# Side-chain swaps in a minibinder against an Imm11 family protein

The target was an Imm11 family protein from Pasteurellaceae.

Target sequence: MMLYDIDMKTIYGDGYLFTKENKTDLYEIDPEYPNLCKSIGRSDVIRVLNGYFLFSKKLKDILSNDKSFKFNNVNIFYKKKLLSNDYYLVKVTNKIELVDYKNSIITGNPFFDKLVFKLENIEEHALVVSDKDDDYYVYYTENFRELVKSHDIDIDLLEIF

Starting binder: SRKEFLKILVKDLFNQAKRRVQRVLGYDLSDETIAKLREYSNKVLEKRGVYRKKLAEVPDDEEDEEVNELAEEAIEAILELLDLAAETRRENQ

Co-folded model of the target and the binder:
């Protein structure tokens, strides 16, 4: 079974979005991190904090019938100017306890943990996998990879398993 | 607030680094590469530990320049580890 993460080279200055109102419908580009402005209107995927993403309307539309996803339209501003209203905050709702902790090796250094996953067939496009140490992780499936490749979506996927 | 922004950023980057390092440790890596990954990961754990200890001492509704500086030090260490993990992946794909 292969699972994927979205591989954005997340560099501190390259564009996390953060909403000052803790709402899901309005995002502002921090003037200290302006490089994200270059991606608006060109990128299909924009990373926001806590591992959330904004998907372009194009990508949201190809996923619109997939029950794994909930989408909320957002407005993106820079210095009080509206840059886009064609992006959608992605929430993945398919929560699975996939980690087999009895067979996993948990160490004192979590970077060196060796996680074992329970074997099962996954038909969904995305999963939220819980972890004892942290918040949930979102993983994308081979079905997601095939779908985005077939629609020429500009997204980099990193094989995790 | 900047303190809350950095708190979220540290958590997010730490979680990314955890998965990226775990992934590359699945390759047949040299002892030198494993030692370097361990060295960089230990630096992250040290810097994040110092940051989190100071963060616990600051009231939630107050800014604190020292805690923000410690957050940025932890972020720098995490980004260095992420770069190392990315280099390791490229060399073993």
């Amino acid at each position: 079974m292969m699972l994927y993460d979205i591989d954005m080279k997340t560099i501190y200055g390259d564009g996390y979005l953060f909403t000052k109102e803790n709402k899901t419908d309005l995002y502002e580009i921090d003037p200290e991190y302006p490089n994200l402005c270059k991606s608006i209107g060109r990128s299909d995927v924009i990373r926001v904090l806590n591992g959330y993403f904004l998907f372009s309307k194009k990508l949201k539309d190809i996923l619109s019938n997939d029950k794994s996803f909930k989408f909320n339209n957002v407005n993106i501003f820079y210095k009080k100017k509206l840059l886009s209203n064609d992006y959608y905050l992605v929430k993945v709702t398919n929560k699975i306890e996939l980690v087999d902790y009895k067979n996993s090796i948990i160490t004192g250094n979590p970077f060196f943990d060796k996680l074992v996953f329970k074997l099962e067939n996954i038909e969904e496009h995305a999963l939220v996998v819980s972890d004892k140490d942290d918040d949930y992780y979102v993983y994308y499936t081979e079905n997601f990879r095939e779908l985005v490749k077939s629609h020429d979506i500009d997204i980099d996927l990193l094989e995790i398993f | 607030s900047r303190k809350e922004f950095l708190k979220i950023l540290v958590k997010d980057l730490f979680n990314q680094a955890k998965r990226r390092v775990q992934r590359v440790l699945g390759y047949d890596l040299s002892d030198e590469t494993i030692a370097k990954l361990r060295e960089y990961s230990n630096k992250v754990l040290e810097k994040r530990g110092v940051y989190r200890k100071k963060l616990a001492e600051v009231p939630d509704d107050e800014e604190d320049e020292e805690v923000n500086e410690l957050a940025e030090e932890a972020i720098e260490a995490i980004l260095e580890l992420l770069d190392l993990a990315a280099e390791t992946r490229r060399e073993n794909q």

Every structure and effect reported here rests on a computed prediction of the interface, not on measurement.

## Round 1: F5Y/F14L/N15D

In the binder's first helix, F5 touched target Y33 and L49, F14 lay against target F111, and N15 met target D134 and hydrogen-bonded to target Y137. The triple swap came out behind the starting design in the prediction. Y5 added target Y16 and L14 kept target F111, but D15 had no steady partner. Placing a carboxylate near an acidic target loop may have hurt, although no swap was isolated.

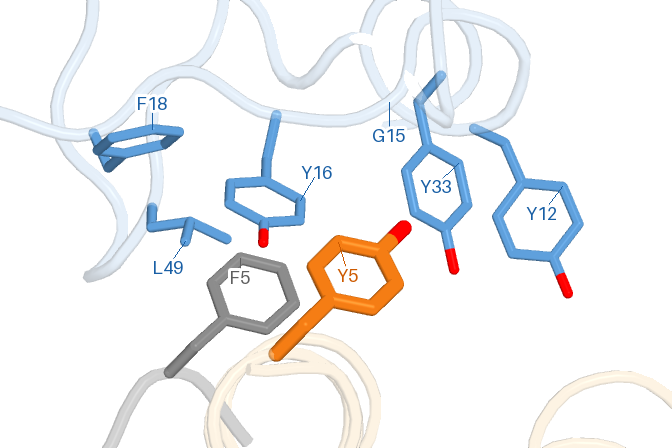
F5Y beside target Y16, Y33 and L49, with the old side chain gray, the new one orange and target residues blue. Throughout, dashed lines are the polar contacts of just the one model drawn; the discussion ignores those that don't recur across predictions.

## Round 2: R23Y

Binder R23, in helix 1, formed a salt bridge with target E159 and touched target I160. R23Y was predicted to bind better and became the template, the best design so far. Y23 rested against both residues, and binder R89 gained a hydrogen bond to the target E159 backbone. A flat ring may cover this strand better than a flexible arginine.

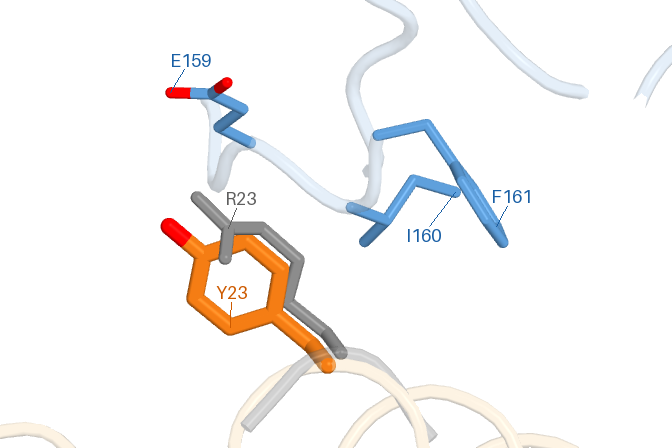
R23Y with target E159, I160 and F161.

## Round 3: A17G/K18E/L45E

Binder A17 and K18 in helix 1 and L45 in helix 2 all touched target F111. The latter two also met target P110, and L45 reached target N109. The prediction put this variant behind the template. G17 only grazed target F111, E45 kept that contact alone, and E18 retained both partners. Thinner nonpolar packing, a helix loosened by glycine or acid near target aspartates could each have contributed.

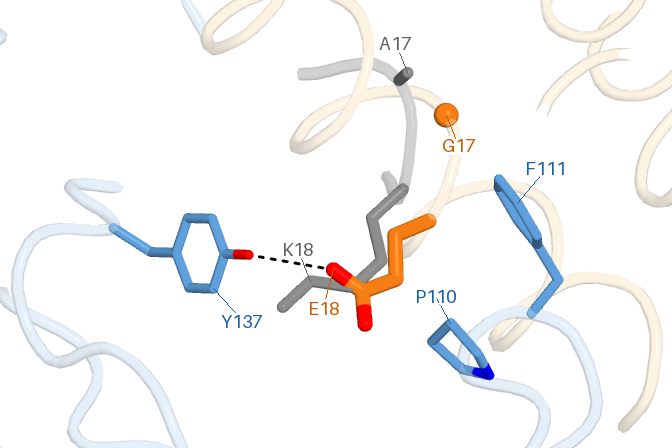
K18E and A17G with target P110, F111 and Y137.

## Round 4: K18R

The template's K18 lay along target P110 and F111. K18R left predicted binding about unchanged and was not kept. Arginine preserved both contacts and added a salt bridge to target D131, perhaps too exposed to water to be worth much.

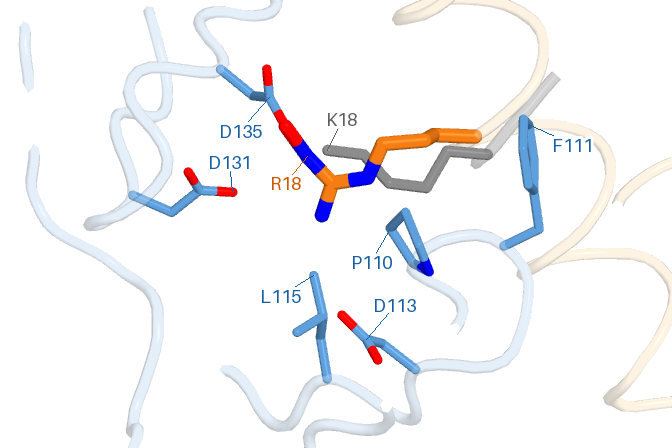
K18R with target P110, F111 and D131.

## Round 5: R20E/E39A/E46K

Binder R20, in helix 1, paired with target D5 and touched target L158, while E39 and E46 in helix 2 had no steady target partners. The combination was predicted to bind worse. E20 exchanged both contacts for target M8. Reversing the charge beside an aspartate was the likeliest cause, though the other swaps may have mattered.

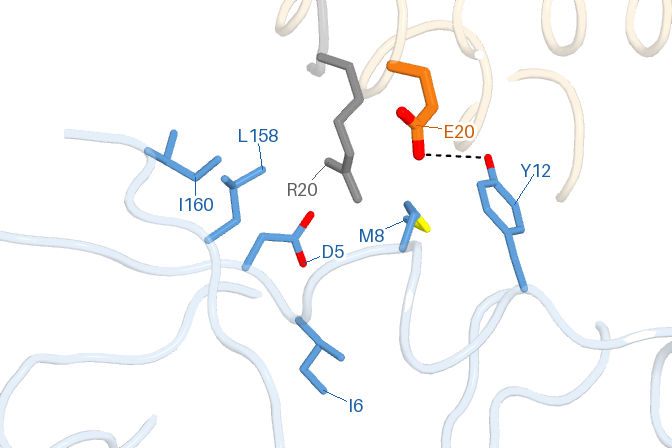
R20E with target D5, M8 and L158.

## Round 6: R89Y

From helix 3, binder R89 touched target L158 and hydrogen-bonded to the target E159 backbone. R89Y came out behind in the prediction. Tyrosine kept the packing but lost the hydrogen bond, suggesting that arginine's long reach and donor groups suited this strand.

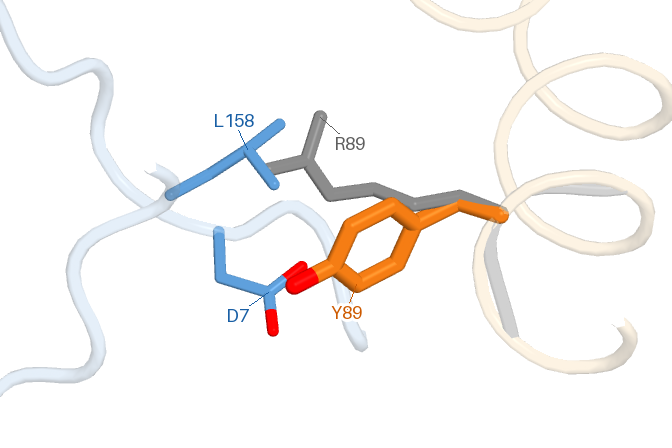
R89Y with target D7 and L158, the old binder overlaid on the new pose.

## Round 7: V58S

Binder V58 sat in a loop without steady target contact. With serine there, the design was predicted to bind far worse. S58 found no partner either, but the pose shifted, separating binder I8 from target L49 and breaking binder R89's hydrogen bond. Local contacts did not explain this; valine may have supported the binder's own fold.

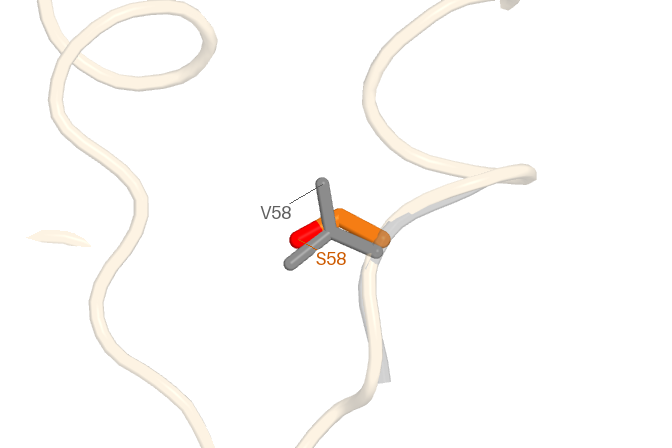
V58S, the old binder overlaid on the new pose, with no target residue near enough to draw.

## Round 8: F14R

Binder F14 leaned on target F111. F14R came out about level in the prediction, so the template stayed. R14 instead formed a salt bridge with target D133, and binder R19 gained one with target D131. The new charge pairs may have offset the lost aromatic packing.

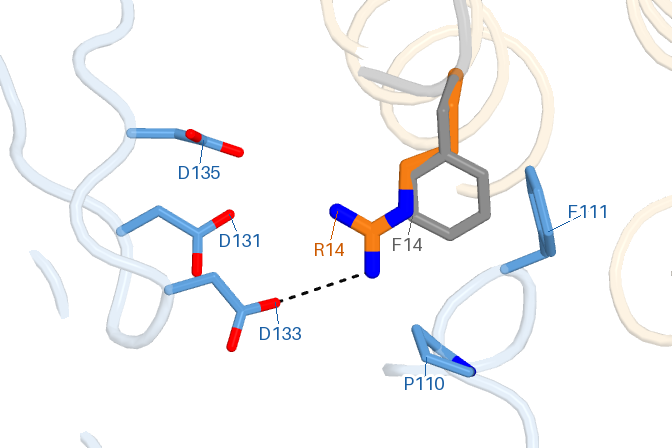
F14R with target F111, D131 and D133.

## Round 9: K18F/R19V/L37M

Binder K18 touched target P110 and F111, R19 lay against target Y137 and Y139, and L37 in helix 2 brushed target F112. Predicted binding was essentially unchanged, and the swaps were not retained. Binder F18 added target Y137, V19 met target D5 and I160, and M37 settled onto target F112. Binder R89 lost both its contacts, so gains and losses may have cancelled.

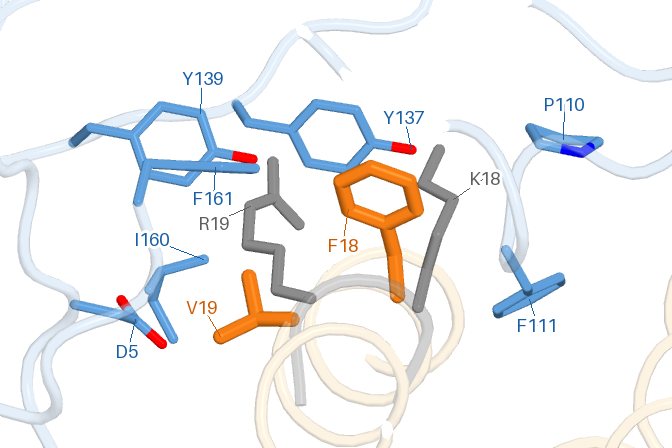
K18F and R19V with target D5, F111, Y137 and I160.

## Round 10: D12L/F14V/R20D

Along helix 1, binder D12 lightly touched target R47, F14 met target F111, and R20 engaged target D5 and L158. This variant fell far behind in the prediction. L12 reached target Y16, but V14 and D20 kept only marginal contacts, and the salt bridge to target D5 disappeared. Shorter side chains and another acid at position 20 plausibly shared the blame.

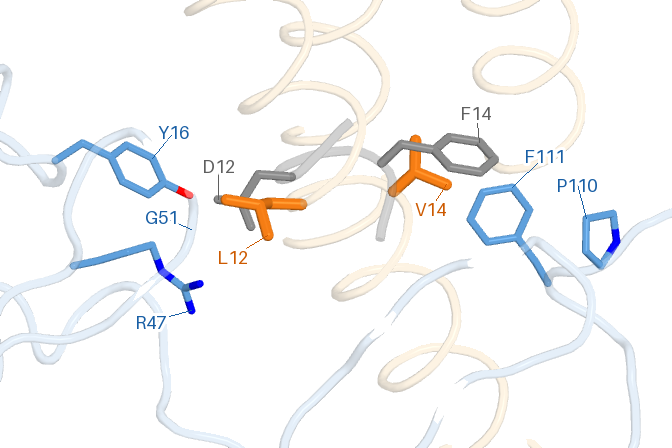
D12L and F14V with target Y16, R47 and F111.

## Round 11: L9M/L13F/S41N

In helix 1, binder L9 touched target Y12 and Y16, and L13 skimmed target Y12. In helix 2, S41 hydrogen-bonded to target N109 and touched target F111. The variant was predicted to bind far worse. It could not be placed reliably on the target, so crowding by the larger side chains remained only a guess.

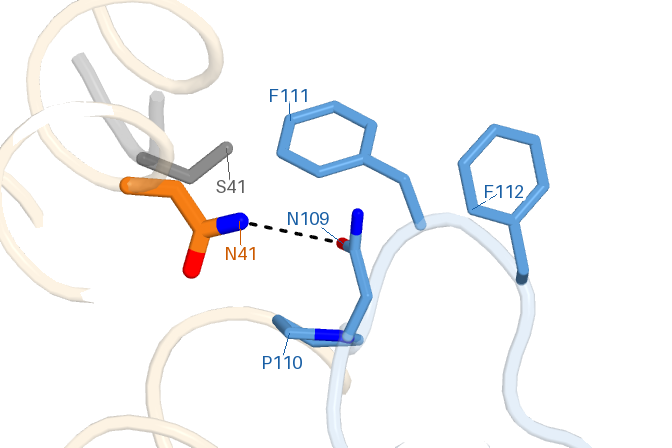
S41N with target N109, P110, F111 and F112.

## Round 12: F14Y/R19V/Q22R

Binder F14 contacted target F111, and R19 contacted target Y137 and Y139. Further along helix 1, Q22 touched target L115 and hydrogen-bonded to the target P110 backbone. The set came out ahead in the prediction and joined R23Y in the template. R22 kept glutamine's contacts and added salt bridges to target D113 and D131. Y14 stayed on target F111, and V19 lay against target Y137 and I160. Better charge matching probably helped, but this round could not apportion credit.

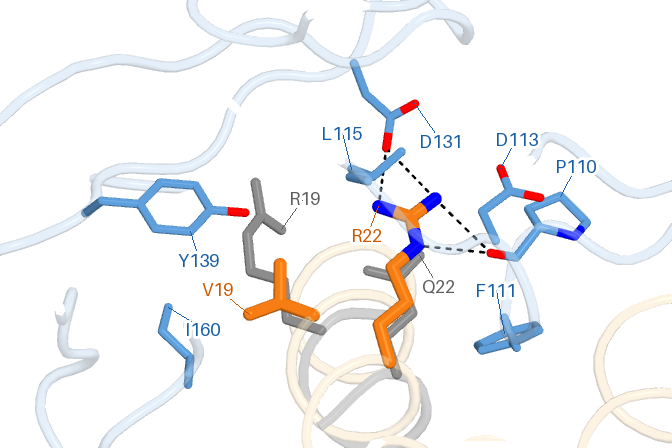
Q22R and R19V with target P110, D113, D131 and I160.

## Round 13: L13M/L79F/R89W

Binder L13 and, in helix 3, L79 lacked steady target contacts, while R89 still engaged target L158 and the E159 backbone. The prediction placed this variant far behind the new template. W89 touched target K9 and L158 but, like tyrosine earlier, lost the hydrogen bond. M13 and F79 stayed off the target and may have disturbed packing between the binder's helices.

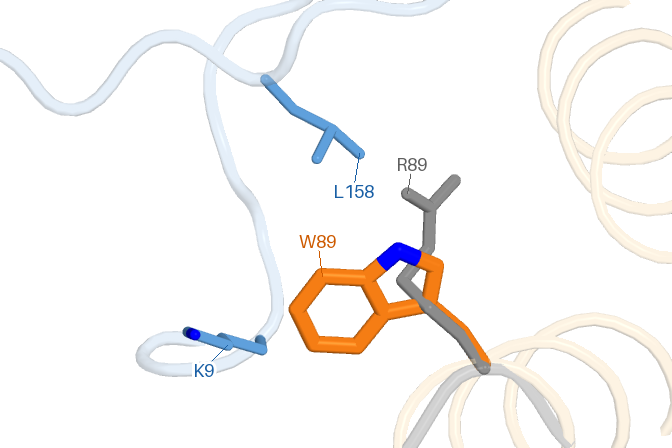
R89W with target K9 and L158, the old binder overlaid on the new pose.

## Round 14: Y14F

Binder Y14 rested on target F111, and this swap removed only its hydroxyl. The reversion was predicted to bind worse. F14 kept the same contact, so the hydroxyl appeared useful in this template, although the contacts did not show why. A polar tip may suit the nearby target D133 and D135.

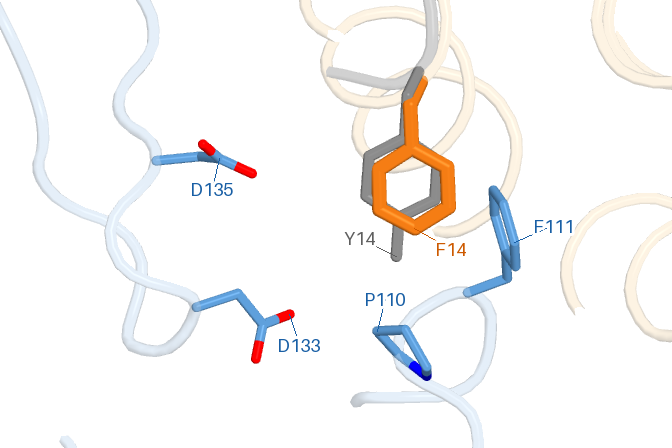
Y14F with target F111, D133 and D135.

## Round 15: K11M/R20Y/R48F

Binder K11 in helix 1 formed a salt bridge with target D135, which R48 in helix 2 just reached. Binder R20 engaged target D5 and L158. The swaps came out behind in the prediction. M11 and F48 had no steady partners, and Y20 touched target M8 and L158. Removing three positive charges from an acidic interface probably outweighed the new packing.

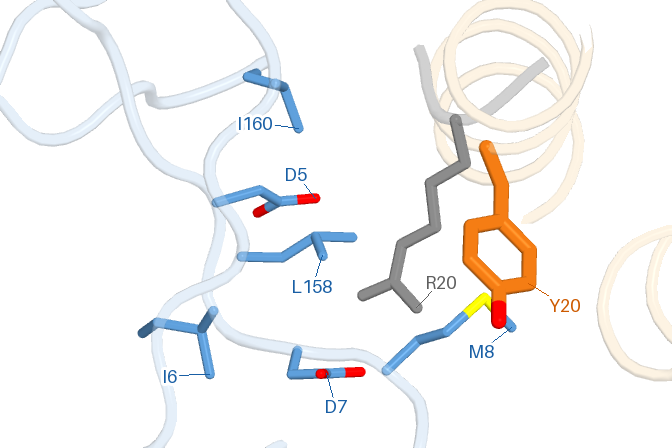
R20Y with target D5, M8 and L158.

## The resulting design and what the predictions favor

The best design came from round 12, carried F14Y/R19V/Q22R/R23Y, and was predicted to bind far better than the start, with a confidently modelled interface.

Final binder: SRKEFLKILVKDLYNQAKVRVRYVLGYDLSDETIAKLREYSNKVLEKRGVYRKKLAEVPDDEEDEEVNELAEEAIEAILELLDLAAETRRENQ

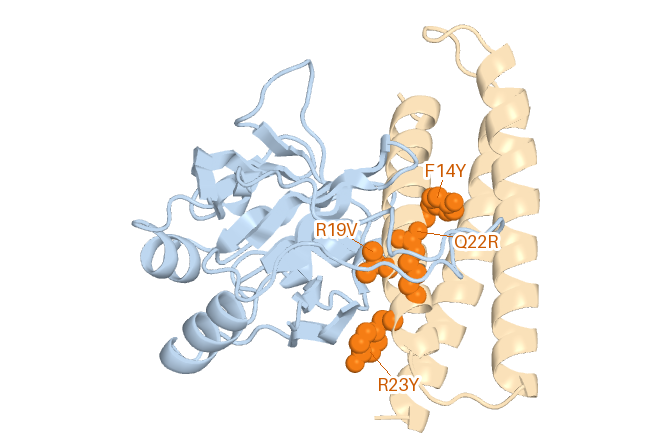
The final complex, with the target pale blue, the binder pale orange and side chains changed from the start as orange spheres.

The predictions favor a largely nonpolar pocket around target F111, built from binder Y14, V21, V44, L45 and L81, with S41 and N42 hydrogen-bonding to target N109. They prefer tyrosine to phenylalanine at binder position 14, and tyrosine to arginine at 23, over target E159 to F161.

Around this packing, they favor positive side chains facing target aspartates: binder K11 toward D135, R20 toward D5, and R22 toward D113 and D131. Binder position 89 does best with arginine, which reaches the target backbone. Position 18 is more tolerant, accepting arginine or, alongside other swaps, phenylalanine.

The predictions disfavor aromatics at binder position 89 and serine in place of V58, even though it lies off the interface. Combined swaps also argue, less directly, against acids at binder positions 15, 18, 20 and 45, and against shrinking the side chains around target F111.